Scientist: The target is the anti-sigma F factor antagonist from Alicyclobacillaceae.

Target sequence: MKVQIETMNRGAMMVATLHGELDHHAAENVRGTLDREIEATKVDCLILDLRGVTFMDSSGLGVILGRYKKMQAISGELVVTSLSKPVERLFEMSGLHKIMKIYKDRETAIKALKEVTK

Starting minibinder: SSNSSSEENREQIRILIRQVRDLLRQLKRLARQPDGEEEREDIYELIKFLLDLLREILGSEDDEEEEEREERDEEAEELVEEARRIRRMRRKQ

This is the structural model for those sequences.
Amino acid sequence: MKVQIETMNRGAMMVATLHGELDHHAAENVRGTLDREIEATKVDCLILDLRGVTFMDSSGLGVILGRYKKMQAISGELVVTSLSKPVERLFEMSGLHKIMKIYKDRETAIKALKEVTK
Amino acid sequence: SSNSSSEENREQIRILIRQVRDLLRQLKRLARQPDGEEEREDIYELIKFLLDLLREILGSEDDEEEEEREERDEEAEELVEEARRIRRMRRKQ
Repeated sequence: MKVQIETMNRGAMMVATLHGELDHHAAENVRGTLDREIEATKVDCLILDLRGVTFMDSSGLGVILGRYKKMQAISGELVVTSLSKPVERLFEMSGLHKIMKIYKDRETAIKALKEVTK
Repeated sequence: SSNSSSEENREQIRILIRQVRDLLRQLKRLARQPDGEEEREDIYELIKFLLDLLREILGSEDDEEEEEREERDEEAEELVEEARRIRRMRRKQ
């Protein structure tokens, strides 16, 4: 699992791109990386780009929900993008789509969130 | 509710119960590890979220059969108590 961090919109927006399997083996690294970047930047919006996520289990959902709650605590927003069909189904059956927005791709999310963060 | 909506809810209930049971097993394993506190908290919060959703689905369905609903309510309550017990274990050291 690799995590790539990009900040944009003068530091108001962060895109975290995940590659690989998001499971209990990867959870600590992804959680640690995201938490450090959230704390350091205090971004308004965090976009999780999951286009490279080939597998996700409940540990992965826990990481995502935990980061959602961290963003809420600083009055920010977390959205997810580019879900594969299996991952999208996992989100839907677990109800996470009810609390966070899901975009088709990062470009759509960036456009939507730039209108909000102005 | 339509038959289609009721069938989707039953399937979602089964999936949620399976997910929570798997998460409880993972939480127990993490409770034995000295440095898994942050992952345990993430897993516990997910368990809480899923159990809240499960109870919402169960509460929104008018009972097709009282016995079946009572059985699912008991199972959900057992899972909540198990999650609370495990969370308290890690706090005591």

All the structures and binding effects discussed here are computed predictions, with no laboratory measurement behind them.

What does L46I do to the starting design?

Colleague: It makes a far poorer predicted binder. L46, on the binder's second helix, rests against target S58, L61, G62 and L65, whereas the mutant has no reliable placement. Isoleucine is just as hydrophobic but branches nearer the backbone, which may fit poorly in this particular design. The start remains the reference, the best design so far.

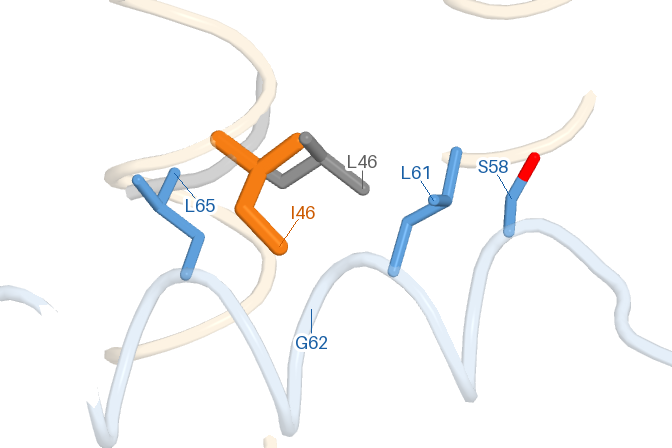
L46I overlaid on the reference pose beside target S58, L61, G62 and L65, with the old side chain gray, the new one orange and target residues blue. The close-ups each come from a single predicted structure, whose polar contacts are dashed; the text goes by what most predictions agree on, which may be fewer bonds.

Scientist: How does D42T/F49E fare?

Colleague: It scores far below the reference. On helix 2, D42 forms salt bridges with target R31 and R67, and F49 covers target L65, G95, L96 and I99. The candidate's binding mode is uncertain. Removing a paired charge and putting a charge on a hydrophobic patch could each be costly.

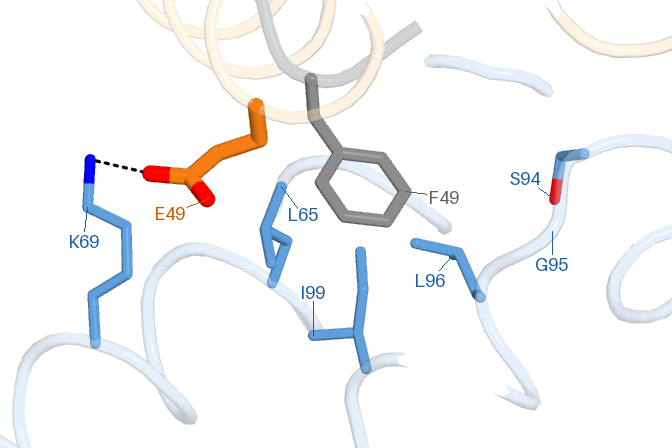
F49E near target L65, G95, L96 and I99.

Scientist: And Q12F, on the first helix?

Colleague: Predicted binding is much poorer. Q12 lies against target M93 and hydrogen-bonds to its backbone. Phenylalanine's ring cannot make that bond, which may be why the mutant finds no convincing position.

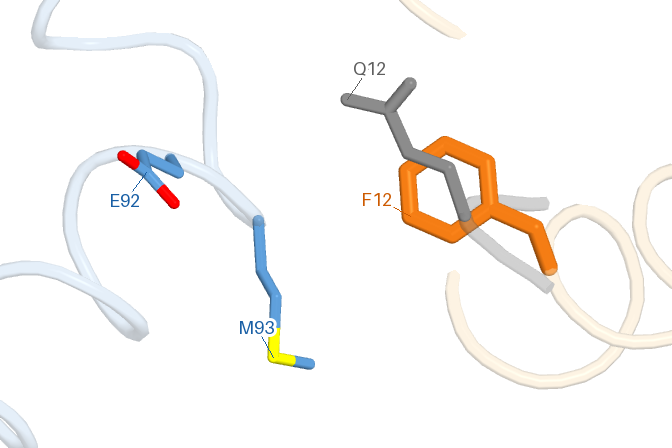
Q12F beside target E92 and M93.

Scientist: What about Q12G/D42S?

Colleague: This candidate falls far below the reference, and its docking is unresolved. Glycine has no side chain to reach the target's M93 backbone and tends to loosen helices, while serine lacks the charge that pairs with the target's arginines. Their effects cannot be separated.

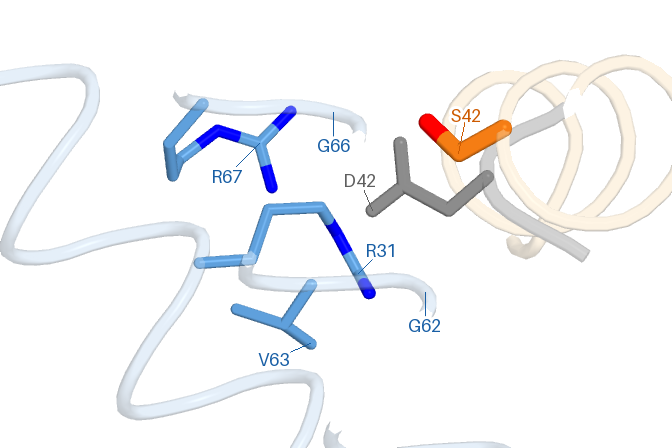
D42S overlaid on the reference pose near target R31, G62 and R67.

Scientist: What happens with L23N?

Colleague: The result is a much poorer predicted binder, with no trustworthy pose. L23 on helix 1 sits against target S58. Asparagine's amide may be hard to bury there without suitable hydrogen-bond partners.

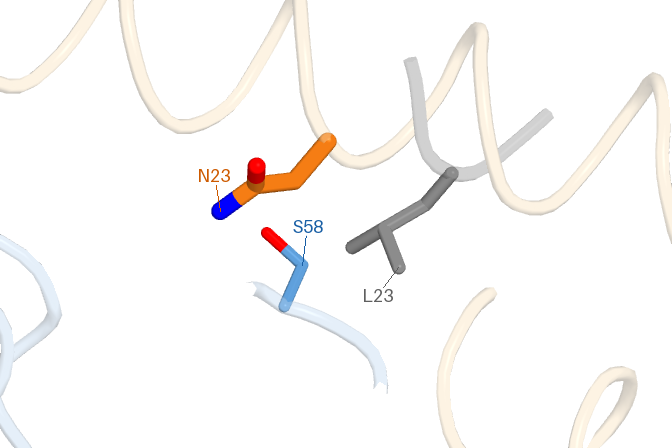
L23N overlaid on the reference pose beside target S58.

Scientist: How about D42K?

Colleague: It scores far below the reference. The aspartate touches target G62 and pairs with R31 and R67, so lysine would bring a positive charge toward positive residues. Repulsion is plausible, though the mutant's placement is too uncertain to show it.

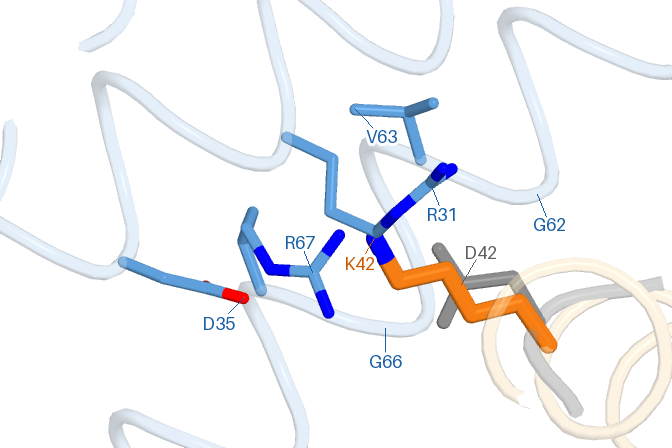
D42K overlaid on the reference pose near target R31, G62 and R67.

Scientist: Where does L23Y/E38Y land?

Colleague: Far below the reference, without a dependable complex. Tyrosine may crowd the spot where L23 meets target S58. On helix 2, replacing E38 removes a salt bridge to target R31, though also a charge close to the similarly negative target D35. Neither mutation can be singled out.

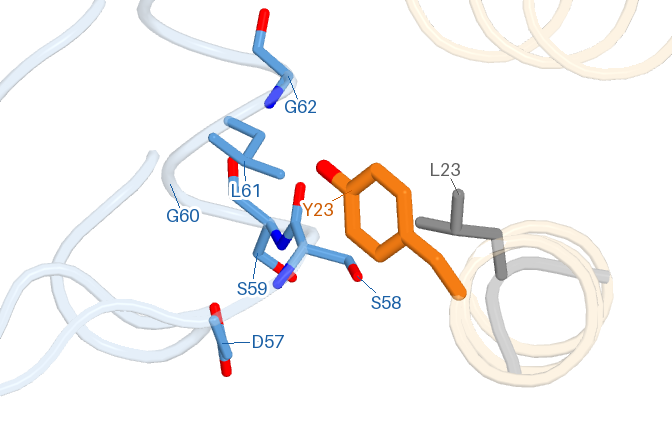
L23Y overlaid on the reference pose near target D57, S58, S59 and L61.

Scientist: What does E45R give?

Colleague: A far poorer predicted binder. E45 on helix 2 forms a salt bridge with target K69, and the mutant has no settled docking position. Arginine presumably turns that attraction into repulsion.

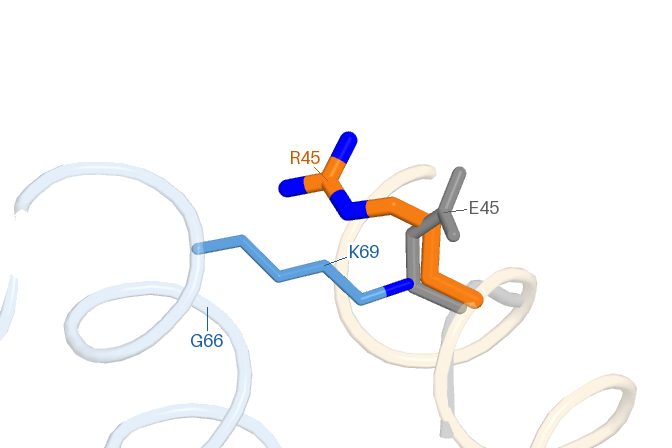
E45R overlaid on the reference pose beside target G66 and K69.

Scientist: And L50Y?

Colleague: It scores about level with the reference and is not kept. Tyrosine rests on target S94 from helix 2, as leucine does. Elsewhere, binder Q19 loses its hydrogen bond to S94, and binder E38 stops packing against target R31. There seems to be room for a ring, but no net benefit.

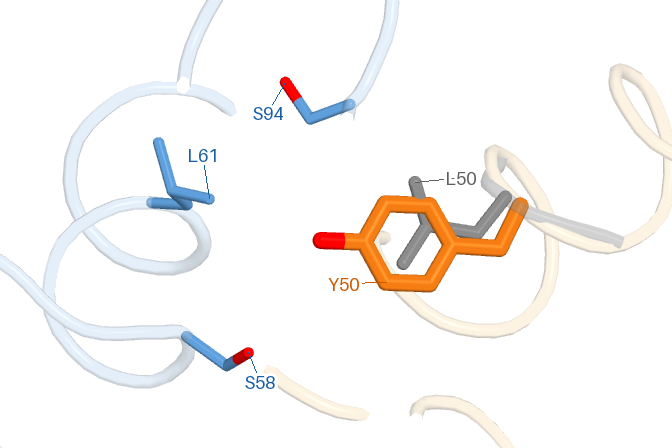
L50Y near target S58, L61 and S94.

Scientist: How does E38D/E39T compare?

Colleague: It scores below the reference. The shorter D38 keeps the packing and salt bridge with target R31 and avoids the nearby charge of target D35. Next door, E39 only grazes target H24, A27, R31 and S59, and threonine likewise grazes A27, E28 and R31. These contacts don't explain the decline.

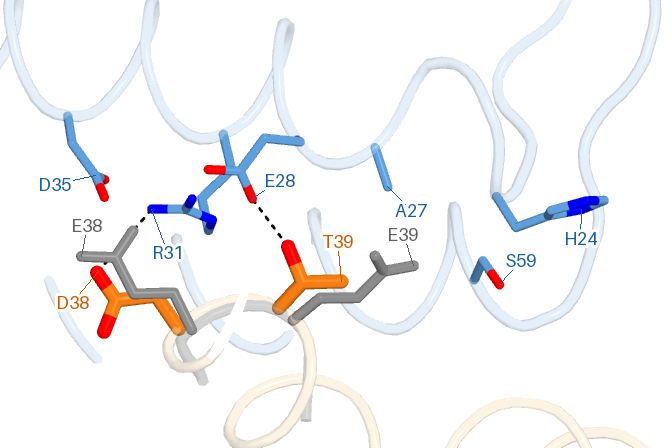
E38D/E39T near target H24, A27, E28, R31 and D35.

Scientist: What about L23Q?

Colleague: It is a much poorer predicted binder, and its position on the target is unclear. As with asparagine, an amide replaces the leucine against target S58. The extra reach evidently doesn't help, suggesting that a polar group of this kind is unwelcome.

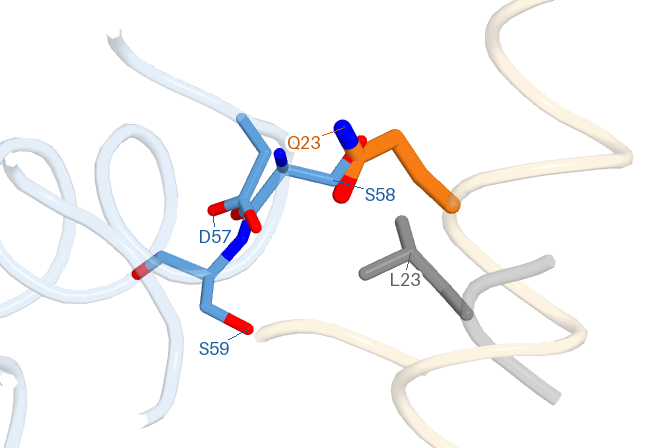
L23Q overlaid on the reference pose near target D57, S58 and S59.

Scientist: What comes of Q26H/L46V?

Colleague: The pair scores far below the reference and yields no credible pose. Q26 on helix 1 hydrogen-bonds to target S59, which histidine may not reproduce. Valine is shorter than leucine and may leave the surface around target L61 and L65 underfilled. Either could be responsible.

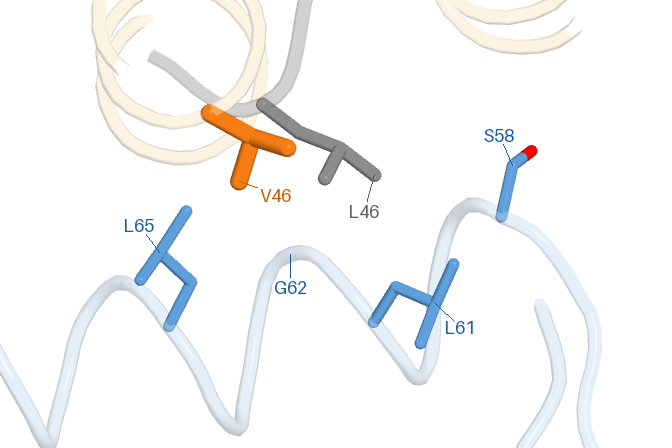
L46V beside target S58, L61, G62 and L65.

Scientist: And D42N?

Colleague: Predicted binding drops sharply, and the docking becomes uncertain. Asparagine has nearly aspartate's shape but cannot form its salt bridges with the target's arginines. Together with the lysine result, this suggests that the negative charge itself matters.

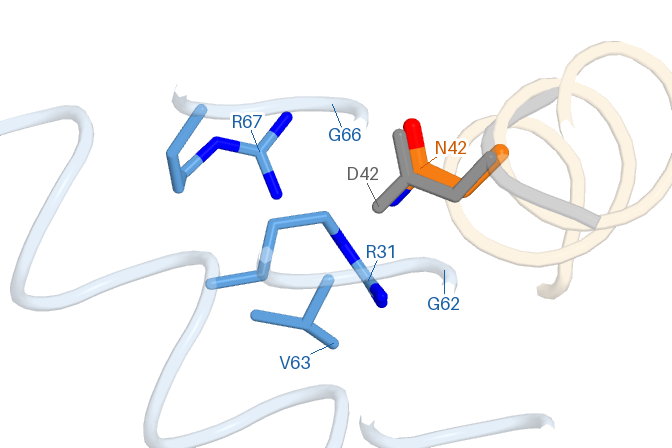
D42N overlaid on the reference pose near target R31, G62 and R67.

Scientist: How does L23A do?

Colleague: It is a better predicted binder and becomes the reference. Alanine only brushes target S58, while neighboring binder D22 gains hydrogen bonds to that serine, including its backbone. D22 also approaches the negative target D57, binder Q26 loses its bond to target S59, and binder D42 loses its bridge to target R31. A small nonpolar side chain may let the helix settle more favorably, without the burial problem of the amides or the bulk of tyrosine.

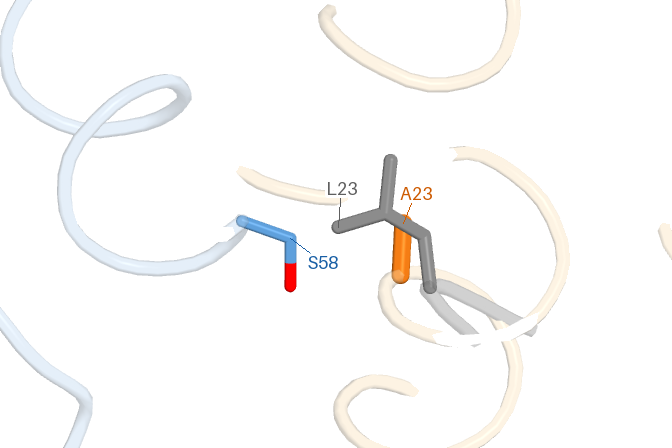
L23A beside target S58.

Scientist: With L23A in place, what does E11S/L16W do?

Colleague: It scores far below the new reference, with no reliable binding mode. Both positions are on helix 1, where E11 lightly touches target R89 and L16 skims target M93 and S94. Serine gives up a complementary charge and tryptophan adds bulk, but such faint contacts leave the cause open.

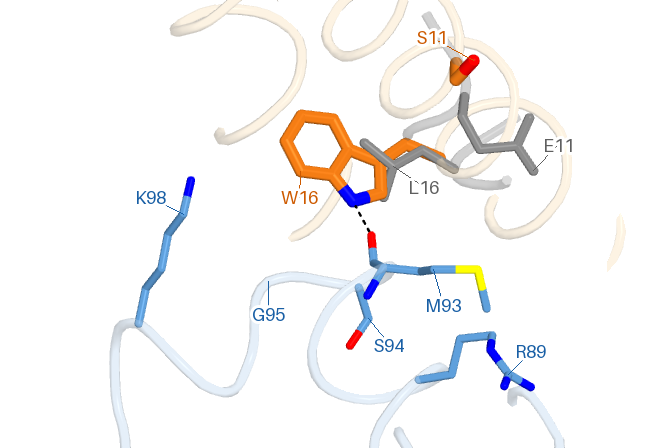
E11S/L16W near target R89, M93 and S94.

Scientist: And G36S?

Colleague: That is a far poorer predicted binder too. G36 lies in a binder loop without any persistent target contact, and the mutant cannot be placed with confidence. Contacts offer no explanation, though the loop may need a backbone shape that glycine adopts more easily.

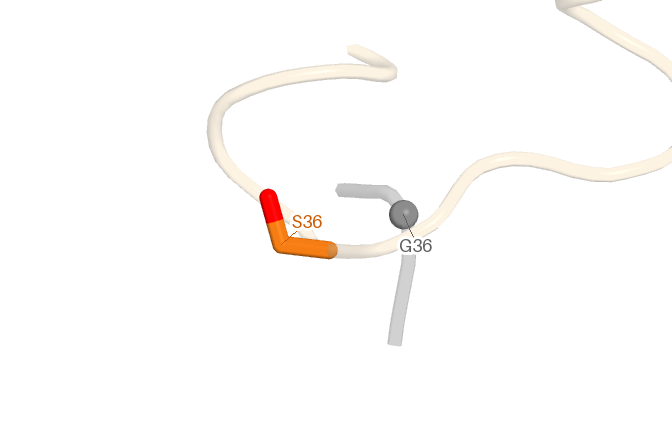
G36S overlaid on the reference pose, with no target residue near enough to draw.

Scientist: What about Q19L/E38G?

Colleague: It scores above the reference and replaces it. On helix 1, Q19's hydrogen bond to target S94 gives way to leucine packing against target L61 and L90. G38 hardly touches target R31, giving up the salt bridge but also the unfavorable charge near target D35. Binder D22 loses its bond to the backbone of target S58. Added hydrophobic burial and relieved repulsion could both help, and neither mutation is tested alone.

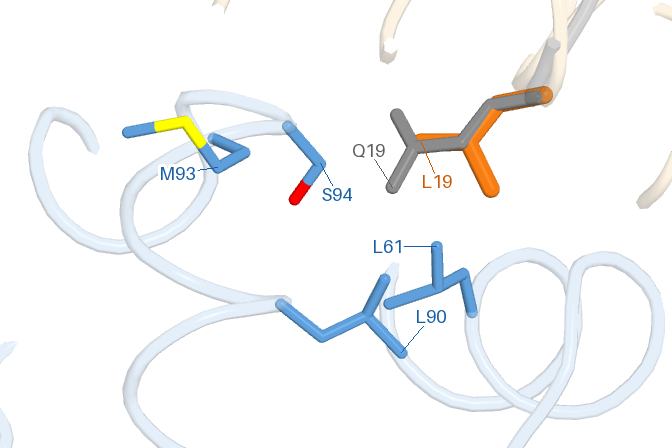
Q19L near target L61, L90, M93 and S94.

Scientist: On that background, how does L53T fare?

Colleague: Predicted binding is essentially unchanged, so the reference stays. L53 on helix 2 only skims target M93, S94, G95 and K98, whereas threonine hydrogen-bonds to the S94 backbone. Binder E39 gains contact with target E28, and binder E56 pairs with target K98. These polar gains may merely repay the cost of shedding water.

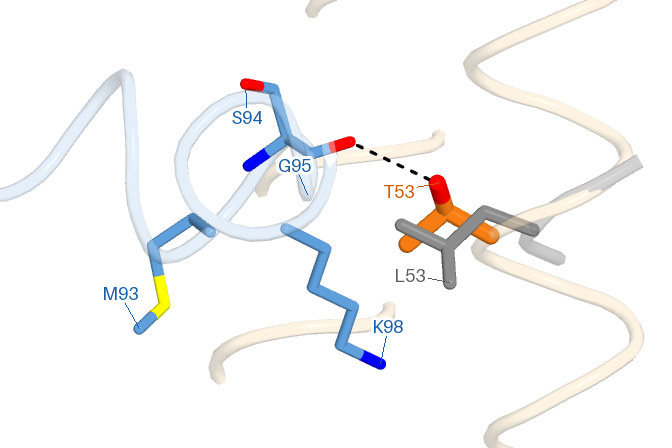
L53T near target M93, S94, G95 and K98.

Scientist: And L46I/L53T?

Colleague: It scores about the same as the reference and is not carried forward. I46 keeps leucine's contacts with target L61, G62 and L65 but loses S58. T53 touches target S94 and bonds to its backbone, and binder E56 again pairs with target K98. Since L53T alone is neutral, isoleucine appears tolerated here, unlike in the starting design. Its fit seems to depend on the surrounding residues.

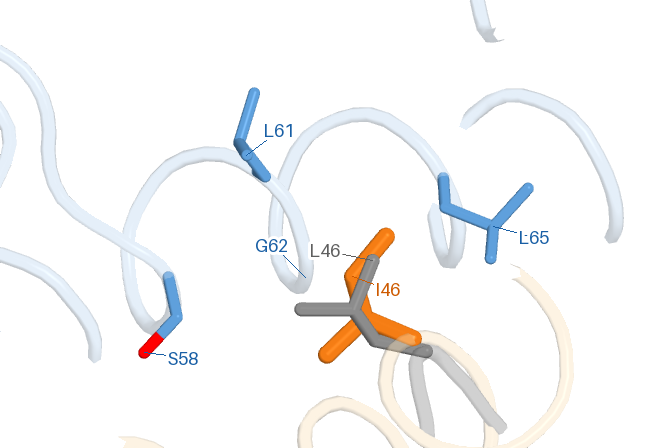
L46I beside target S58, L61, G62 and L65.

Scientist: Which design is best overall?

Colleague: The one carrying Q19L/L23A/E38G. It is a far better predicted binder than the start, and its interface is modelled with confidence.

Its sequence is: SSNSSSEENREQIRILIRLVRDALRQLKRLARQPDGEGEREDIYELIKFLLDLLREILGSEDDEEEEEREERDEEAEELVEEARRIRRMRRKQ

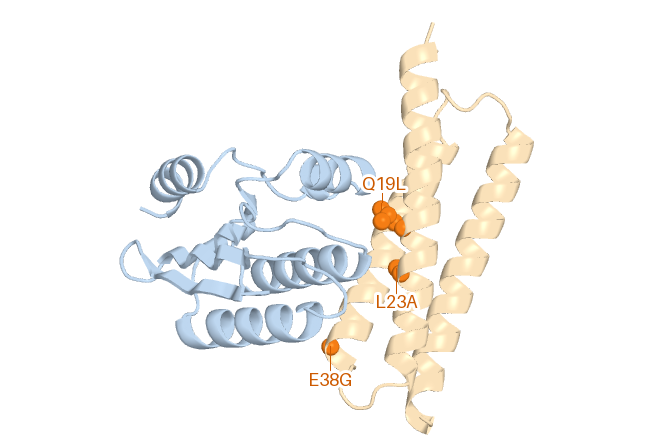
The final complex, with the target pale blue, the binder pale orange and the side chains that differ from the start as orange spheres.

Scientist: So what does this target want from a binder?

Colleague: The predictions favor a hydrophobic center with matched charges around it. Binder L46 covers target S58, L61, G62 and L65, F49 lies over target L65, G95, L96 and I99, and L19 reaches target L61 and L90. Binder I15, I43 and L50 add packing on target M93, S59 and S94, respectively. Leucine is the safer choice at 46, while 50 also accepts tyrosine.

Around that center, they favor acids at binder positions 42 and 45, facing target R67 and K69, and glutamine at 12 to bond with the target's M93 backbone. Binder E11 also pairs with target R89. Position 23 does best with a small alanine, alongside binder D22 bonding to target S58. The salt bridges to target R31 appear dispensable, since the best design does without them.

The changes predicted to hurt on their own are a neutral amide or positive charge at binder position 42, a positive charge at 45, phenylalanine at 12, amides at 23 and serine in place of the loop glycine at 36. A charge at 49 also looks risky, though it appears only in a double mutant. Extra polar contacts, like those that come with T53, need not improve predicted binding.